# Reading a nanobody interface on a peptidylprolyl isomerase

The surface this nanobody covers includes a hydrophobic patch rich in phenylalanine, the exposed edge of a strand, and a short acidic helix. It belongs to a peptidylprolyl isomerase from Betaproteobacteria. Every structure and binding verdict here comes from computation, not experiment.

Target: MKIDDDALVSIDVSMSDAQDNLLEKTDAPLTYLHGHGDIFSRIEEELRGKEAGAQVRVQLEPEEAFGDYDPELITLVAVDDLGEGVAVGMKVDGASVGASEGVHTVTDIAEGMAVLDGNHPLAGSALRFEVTVIEVRAATDEEIEAADAVALPDFVRVVEPISRTLH

Starting nanobody: EVQLVESGGGLVQPGGSLRLSCTTSTSISSFRSMGWYRQAPGKQRELVASIGRRGGTTYADSMKGRFTISRDNARNTVFLEMNNLTTEDTAVYYCNALRKINPFEYTRYWGQGTQVTVSS

Predicted complex (target, then binder):
């Protein structure tokens, strides 16, 4: 069966930087619903028309992946506004502390101030994907409807940011 | 800022019913899914039900058609109707929302929880 919209596609994926250093790899095949934005659109385009056993290599520029690095997403906040236990690496809901919407990472703490970075850690990076198609089948109408309700695969990162707490 | 506020918990007799509500500060159409988890004392938090943007639902096997998840986009609210409750349903029920950042990264938000107690 050839990959087209509303196919359930099982793939093995590896993601590397532009120097071929491996960043992430599936342990078990990842299944996605084709044509619904479950994977990067450039990868969907490269997989369209492929069958089980196909192997695809694609490089995504930052704007096709985790975005260009944006220095406007750097914000300074007082450590007191972040509450107790602030540390480098902490994930914060930016809107809760007067920064832009989205997850921010504390990247530095000095002299009572914390640096919040709203960029994805891979922002500004070109990424290389190697994808092997394992299986292709048609999704049922029930599977299409429920696709957004099923658990995310382990390869997908899920972040749970904290919010600022006021008295 | 994303905030989830649960209501509707309480004490109910076995065989009874409750309706839980979860209201969000953000349009519920902005989430991939919303749902309910529960945690009984001494147990791990477990999925109860999830509802996606398209309205499709997923239930944990143990709910066996007793629970129904639904949503009202206009009110930014997700509901869990719980019927034929037993003492094994006693737990704190947490509202949950999942927002897509990109295809390989999501943000998960939790409510504070609401206690459901099923007792004679």
């Amino acid at each position: 069966m050839k990959i087209d919209d509303d196919a359930l596609v099982s793939i093995d994926v590896s993601m590397s930087d532009a120097q071929d250093n491996l960043l992430e790899k599936t342990d078990a095949p990842l299944t996605y619903l084709h044509g619904h934005g479950d994977i990067f659109s450039r990868i969907e385009e490269e997989l369209r028309g492929k069958e089980a056993g196909a192997q695809v290599r694609v490089q995504l520029e930052p704007e096709e992946a985790f975005g260009d690095y944006d220095p406007e997403l750097i914000t300074l906040v007082a450590v007191d506004d972040l509450g107790e236990g602030v540390a480098v690496g902490m994930k914060v809901d930016g809107a809760s502390v007067g920064a832009s919407e989205g997850v921010h990472t504390v990247t530095d703490i000095a002299e009572g101030m914390a640096v919040l970075d709203g960029n994805h850690p891979l922002a500004g990076s070109a990424l290389r994907f190697e994808v092997t198609v394992i299986e292709v089948r048609a999704a049922t109408d029930e599977e299409i409807e429920a696709a957004d309700a099923v658990a995310l695969p382990d390869f997908v990162r899920v972040v749970e940011p904290i919010s600022r707490t006021l008295h | 800022e994303v905030q989830l506020v649960e209501s509707g918990g309480g004490l109910v007799q076995p065989g009874g019913s409750l309706r839980l509500s979860c209201t969000t500060s953000t349009s519920i159409s902005s989430f991939r899914s919303m749902g309910w988890y529960r945690q009984a004392p001494g147990k791990q938090r477990e999925l109860v039900a999830s509802i996606g943007r398209r309205g499709g639902t997923t239930y944990a096997d143990s709910m066996k058609g007793r629970f129904t998840i639904s949503r009202d986009n206009a009110r930014n609210t997700v509901f869990l109707e719980m019927n034929n409750l037993t003492t094994e349903d006693t737990a704190v029920y947490y509202c949950n929302a999942l927002r897509k950042i990109n295809p390989f990264e999501y943000t998960r938000y939790w409510g504070q929880g609401t206690q459901v107690t099923v007792s004679s």

Residues are numbered sequentially along each chain, not by an antibody scheme. At the outset, the binder's CDR3 reaches the patch and pairs with the strand, while CDR1 and CDR2 meet the helix. Each round mutates the binder's best design so far, called the parent.

## The CDR3 tip and the acidic helix

Is the F104L variant a poorer binder than its parent? No, it is predicted to be a better one, and it becomes the parent. Leucine keeps the backbone hydrogen bond to target R157 and the packing on F40, F129 and F155, while trading I39 for F66. A smaller, more flexible side chain may settle more easily among these rings.

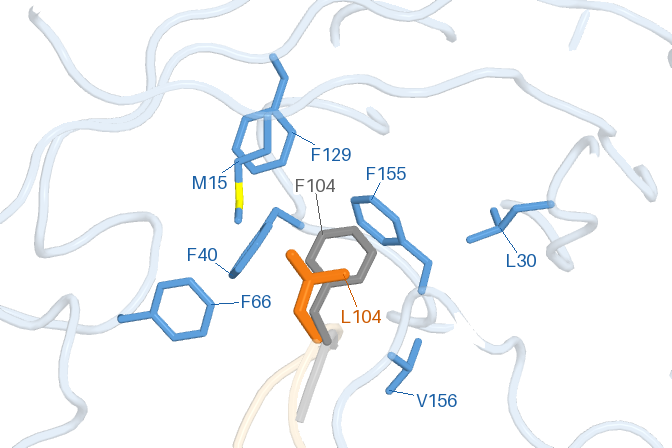
F104L near target F40, F66, F129 and F155, with the old side chain gray, the new one orange and target residues blue. Only one of the repeated predictions is pictured each time, with dashes for its possible hydrogen bonds; the text follows the consensus of the predictions, so the two can differ.

Should R54K with G56P count as a gain of binding? No, the predicted loss is large. Both CDR2 positions only graze the target in the parent, near E145, yet the variant has no reliable placement. Such light contacts explain little, though proline may forbid a backbone shape that glycine allows.

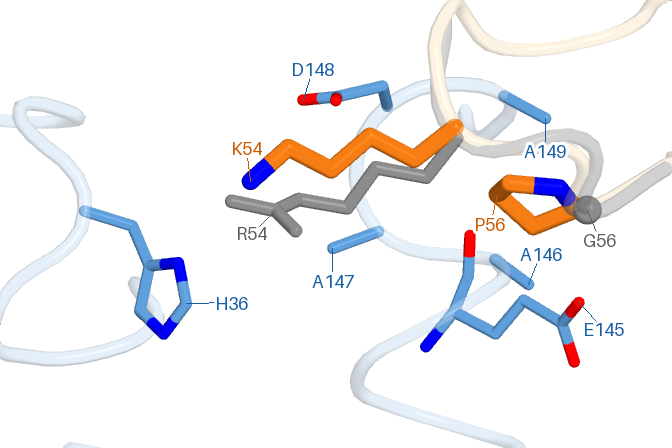
R54K and G56P, laid onto the parent's pose, near target H36, E145 and D148.

With R32M, would the binder hold on more firmly? No, far less firmly in the prediction, which finds no convincing binding mode. This CDR1 arginine hydrogen-bonds to the backbone of target A147, D148 and V150 and rests against D148 and L152. Methionine offers length but no side-chain donors, which probably explains the loss.

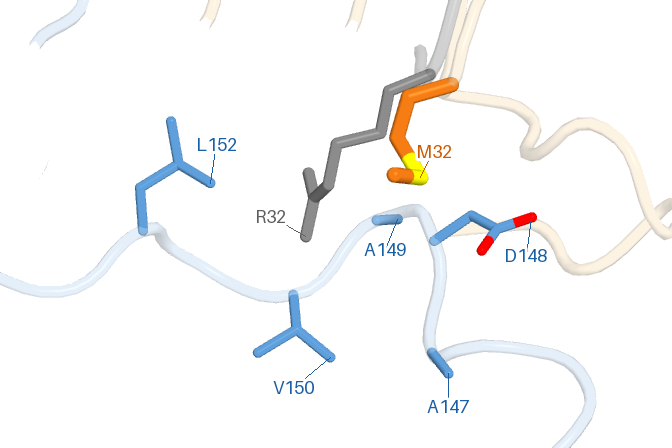
R32M beside target A147, D148, V150 and L152.

## The hydrophobic patch and CDR2

Do R54H and L104F make a poorer binder? Yes, a far poorer one by computation. Histidine at 54 only brushes target D148, while the restored phenylalanine loses F66, and binder E105 gains packing on target R157. Undoing the first round plausibly costs something, but the histidine's share cannot be separated.

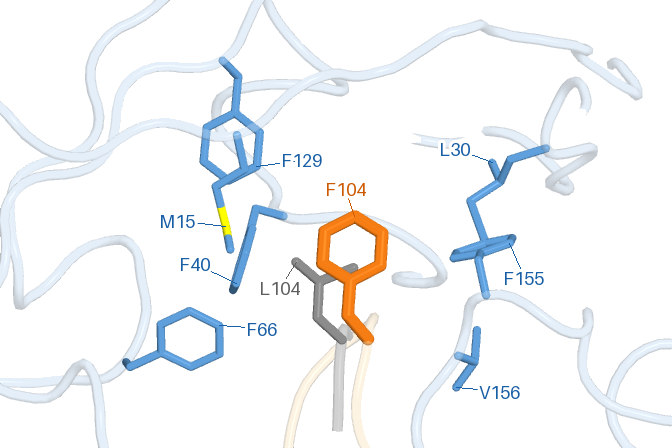
L104F among target F40, F66, F129 and F155.

Is P103N with Y109K a gain-of-binding variant? No, modelled binding drops sharply, and the pose becomes uncertain. Binder P103 lies against target I39 and F40, whereas Y109 scarcely reaches D93 and P161. Putting a polar amide in place of a rigid, nonpolar ring is the likelier problem, though neither mutation is tested alone.

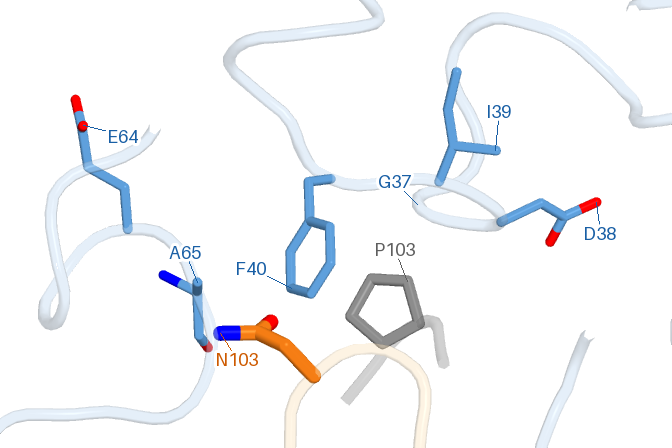
P103N, laid onto the parent's pose, near target I39 and F40.

Would S50W, R54L and G56I together tighten the grip? No, the expected grip is much weaker, with no dependable pose. Binder S50 hydrogen-bonds to the backbone of target A149, and the other two positions skim the helix. These hydrophobic replacements may crowd a close, polar approach.

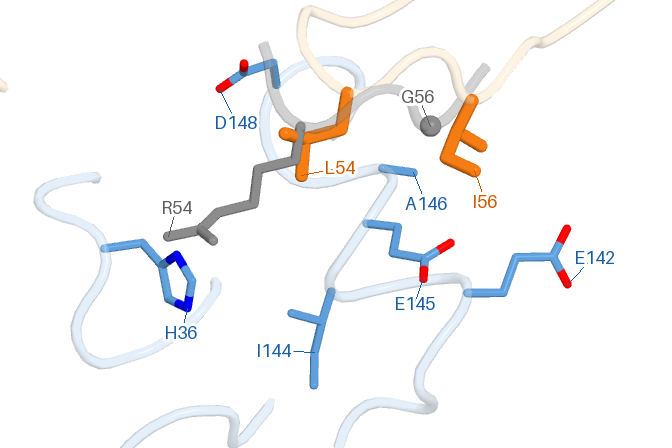
R54L and G56I near target H36, E145 and D148.

Is the variant with T58V and N102F a poorer binder? No, it is computed to be better, and both mutations carry forward. Valine keeps threonine's contact with target A149 and adds V150. Phenylalanine keeps F66 and exchanges F40 for H120, so both substitutions offer nonpolar surface to suitable partners. Elsewhere, binder L104 gains target I39 but leaves F66 and F129, R54 packs against E145, and E105 against R157. The credit belongs to the pair.

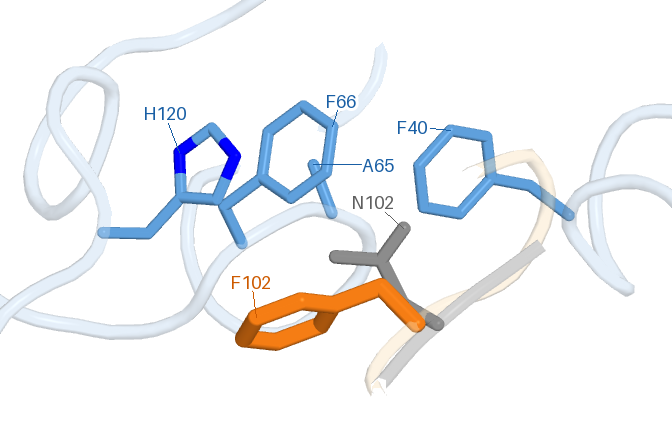
N102F near target F40, F66 and H120.

Does L104K gain binding? No, it is predicted to lose heavily, and the variant cannot be placed with confidence. The parent's leucine sits among target I39, F40 and F155, with backbone hydrogen bonds to D38 and R157. Burying a charge in that greasy setting is probably costly.

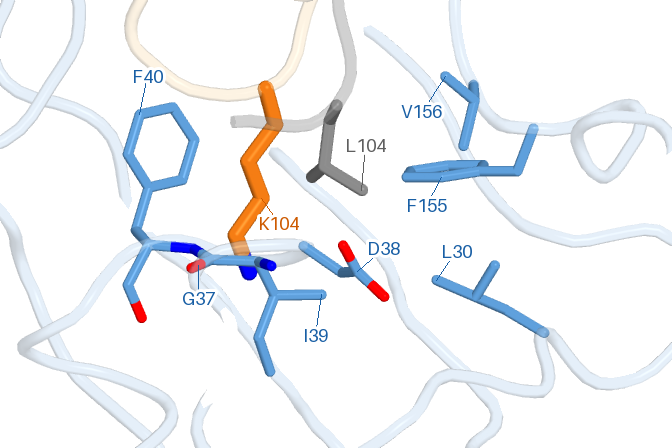
L104K, laid onto the parent's pose, near target I39, F40 and F155.

## The CDR2 rim and the paired strand

With T57A and R99K, would the binder hold more firmly? No, about as firmly as before in the model, so the parent stays. Threonine and alanine at 57 both just skirt target A146 and A149, and neither residue at 99 makes a lasting contact. Little changes at the interface.

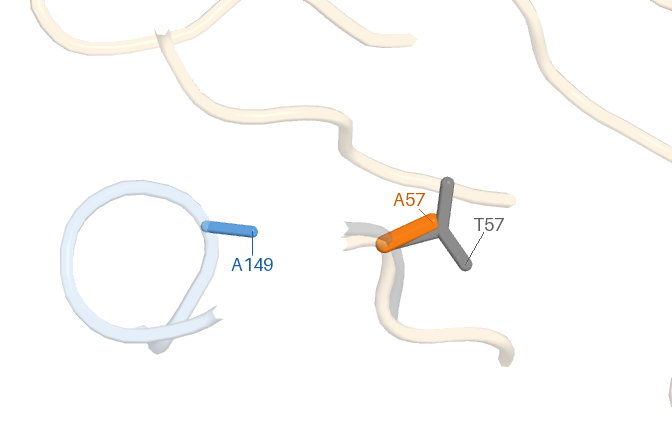
T57A near target A149.

Is R53Y a poorer binder than the parent? Yes, it is predicted to be poorer. The arginine forms a salt bridge with target D148, whereas tyrosine merely leans on that residue. A neutral ring apparently cannot replace charge pairing at this acidic helix.

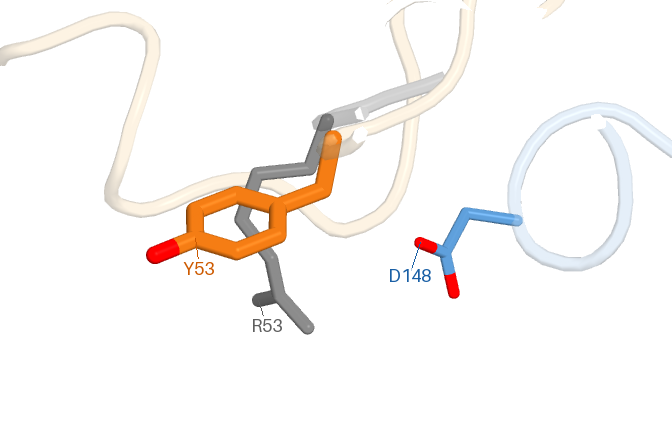
R53Y beside target D148.

Should R53Y combined with F102Y and Y106Q be considered a gain? No, computed binding falls steeply and no trustworthy pose emerges. Beyond giving up the salt bridge, this variant adds a hydroxyl to the ring facing target F66 and H120 and removes the ring lying on L152 and V156. The drop exceeds that of R53Y alone, suggesting that at least one CDR3 mutation adds harm.

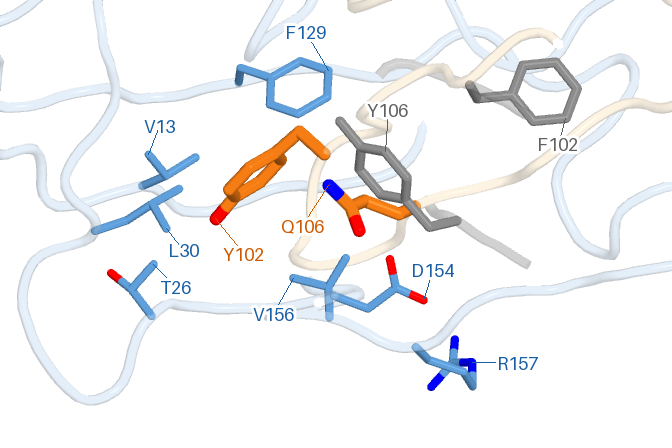
Y106Q and F102Y, with target L30, F129, V156 and R157 drawn.

Would G56Y with E105V give a firmer hold? No, a far looser one is expected, and the binder's placement is unresolved. Binder G56 makes a backbone hydrogen bond with target E145, where tyrosine may not fit. Binder E105 hydrogen-bonds to target H120, which valine's side chain cannot do. Either change could be responsible.

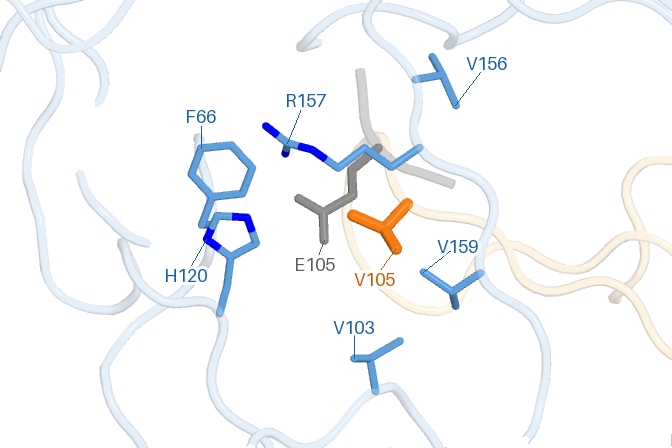
E105V near target H120, R157 and V159.

## CDR1 and the flanks of CDR3

Is the S33N and F102N variant a poorer binder? Yes, much poorer in the prediction. Asparagine 33 reaches the backbone of target D148, which serine only approaches, but asparagine 102 loses H120. Binder R32 also trades its hydrogen bonds to the D148 and V150 backbone for salt bridges with D38 and D148. The new polar contacts seem not to repay what is lost.

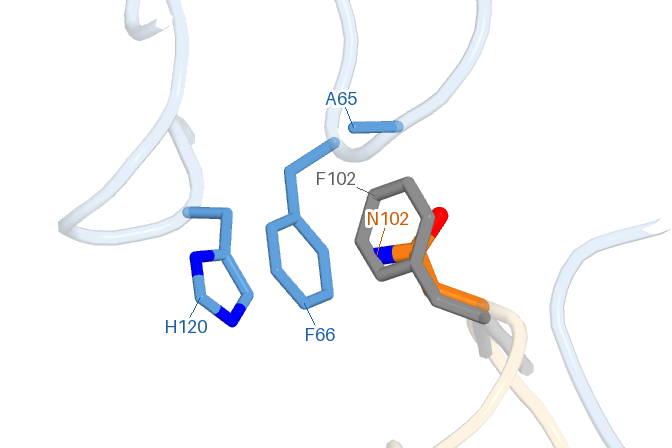
F102N near target A65, F66 and H120.

Is R99K on its own a gain-of-binding mutation? No, predicted binding is essentially unchanged, and the parent is kept. Neither side chain engages the target consistently, and the positive charge is conserved.

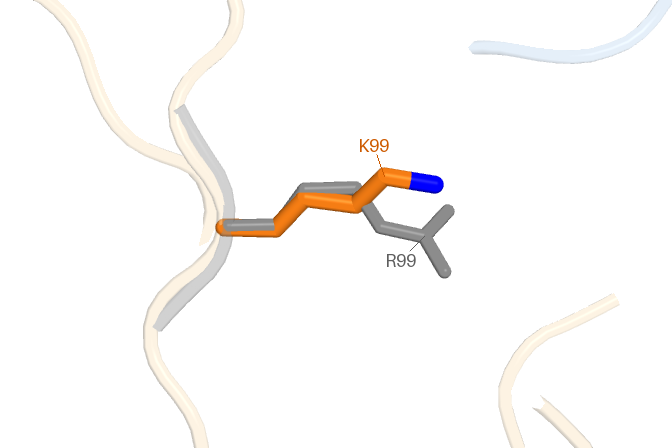
R99K, with no target residue close enough to be drawn.

With R32I, would the binder grip harder? No, the modelled hold is far weaker. Isoleucine still touches target D148 but loses L152 and the hydrogen bonds to the target backbone. Binder L104 shifts from target F40 toward L30, and a new salt bridge from binder K100 to target D38 does not rescue it. As with methionine, the missing donors are the likely cause.

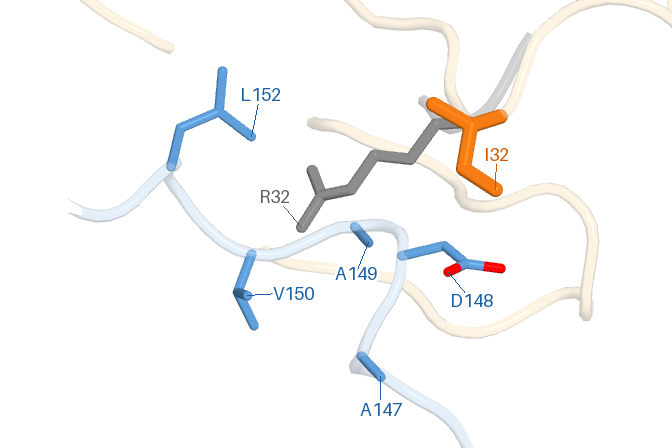
R32I beside target A147, D148, V150 and L152.

Do T57A, I101L and T107A make a poorer binder? No, they make a better one by prediction, and all three enter the parent. Leucine 101 packs on target V103, where isoleucine has no stable contact. Alanine 107 gives up V103 but keeps P161, perhaps making room for the leucine. Position 57 stays marginal, and binder R108 loses its salt bridge with target E160. The CDR3 pair looks the likelier source of the gain, though no mutation is isolated.

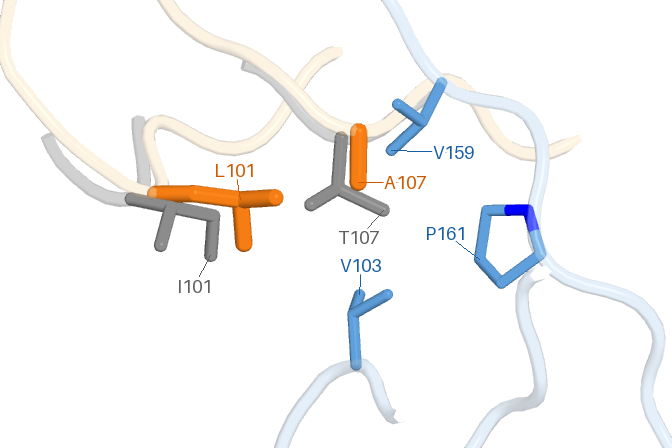
T107A and I101L near target V103, V159 and P161.

## CDR2 against the helix

Should S50D, R54I and L104I be considered a gain of binding? No, they bring a large computed loss. Aspartate 50 drops the hydrogen bond to target A149. Isoleucine 54 keeps E145 but loses the hydrogen bond to H36 and the salt bridge with D148. Isoleucine 104 gains F40 and F66 while losing F155 and the backbone bond to D38. Making CDR2 more negative beside an acidic helix probably contributes.

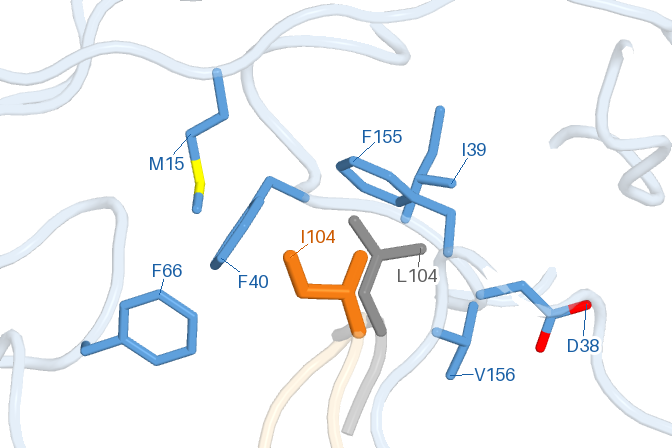
L104I among target I39, F40, F66 and F155.

Would G52P with R54S hold the target more firmly? No, far less firmly according to the model. Proline presses on target D148 and A149, which glycine hardly meets. Serine hydrogen-bonds to the E145 backbone but gives up H36 and D148. Binder S50 loses its hydrogen bond to A149, and R32 leaves V150 and L152 for salt bridges with D38 and D148, suggesting a disturbed fit along the helix.

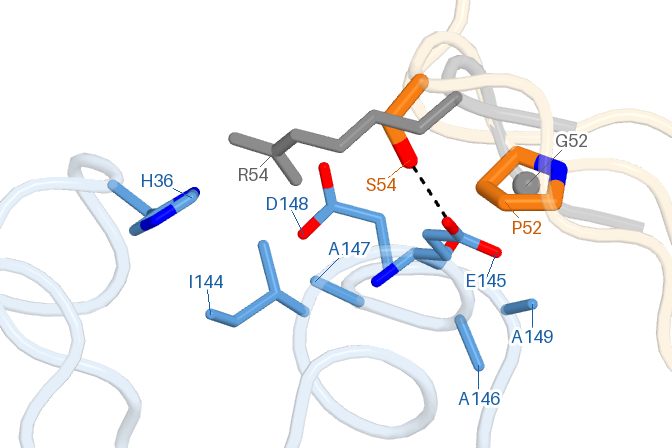
R54S and G52P near target H36, E145, D148 and A149.

## What this target asks of a binder

The best design carries T57A, T58V, I101L, N102F, F104L and T107A. It is predicted to bind far better than the start, with a confidently modelled interface.

Final nanobody: EVQLVESGGGLVQPGGSLRLSCTTSTSISSFRSMGWYRQAPGKQRELVASIGRRGGAVYADSMKGRFTISRDNARNTVFLEMNNLTTEDTAVYYCNALRKLFPLEYARYWGQGTQVTVSS

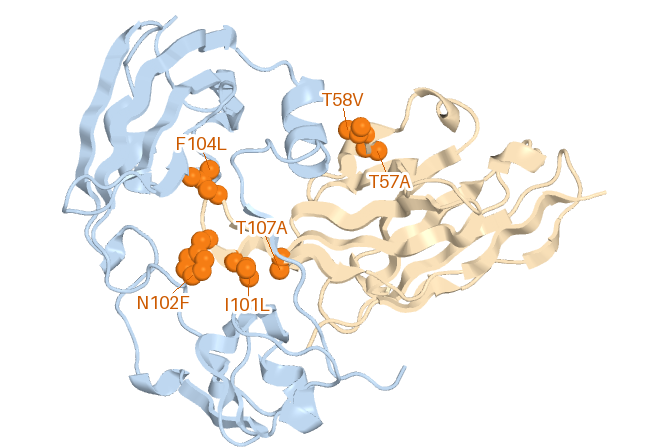
The whole final complex, with the target pale blue, the binder pale orange and the side chains that differ from the start as orange spheres.

At the hydrophobic patch, the predictions favor nonpolar CDR3 side chains. Leucine at binder 104, facing target I39 and F155, does better than phenylalanine, and lysine does badly. The best design flanks it with P103 on target I39 and F40, F102 on F66 and H120, and L101 on V103, although support for these comes from combined mutations. It also retains binder E105's hydrogen bond to target H120 and the backbone pairing of binder 104, 106 and 108 with target R157 and V159.

At the acidic helix, the predictions favor arginine: binder R32 for the target backbone around A147 to V150, and R53 for D148. Every variant replacing binder R54 also fares badly, though always alongside other mutations. The same caution applies to keeping binder S50, G52 and G56 small. Binder 57 and 99 tolerate the mild substitutions tried.

The changes to avoid are nonpolar replacements for R32, a buried charge at 104, and, less certainly, bulk, proline or lost positive charge where CDR2 meets the helix.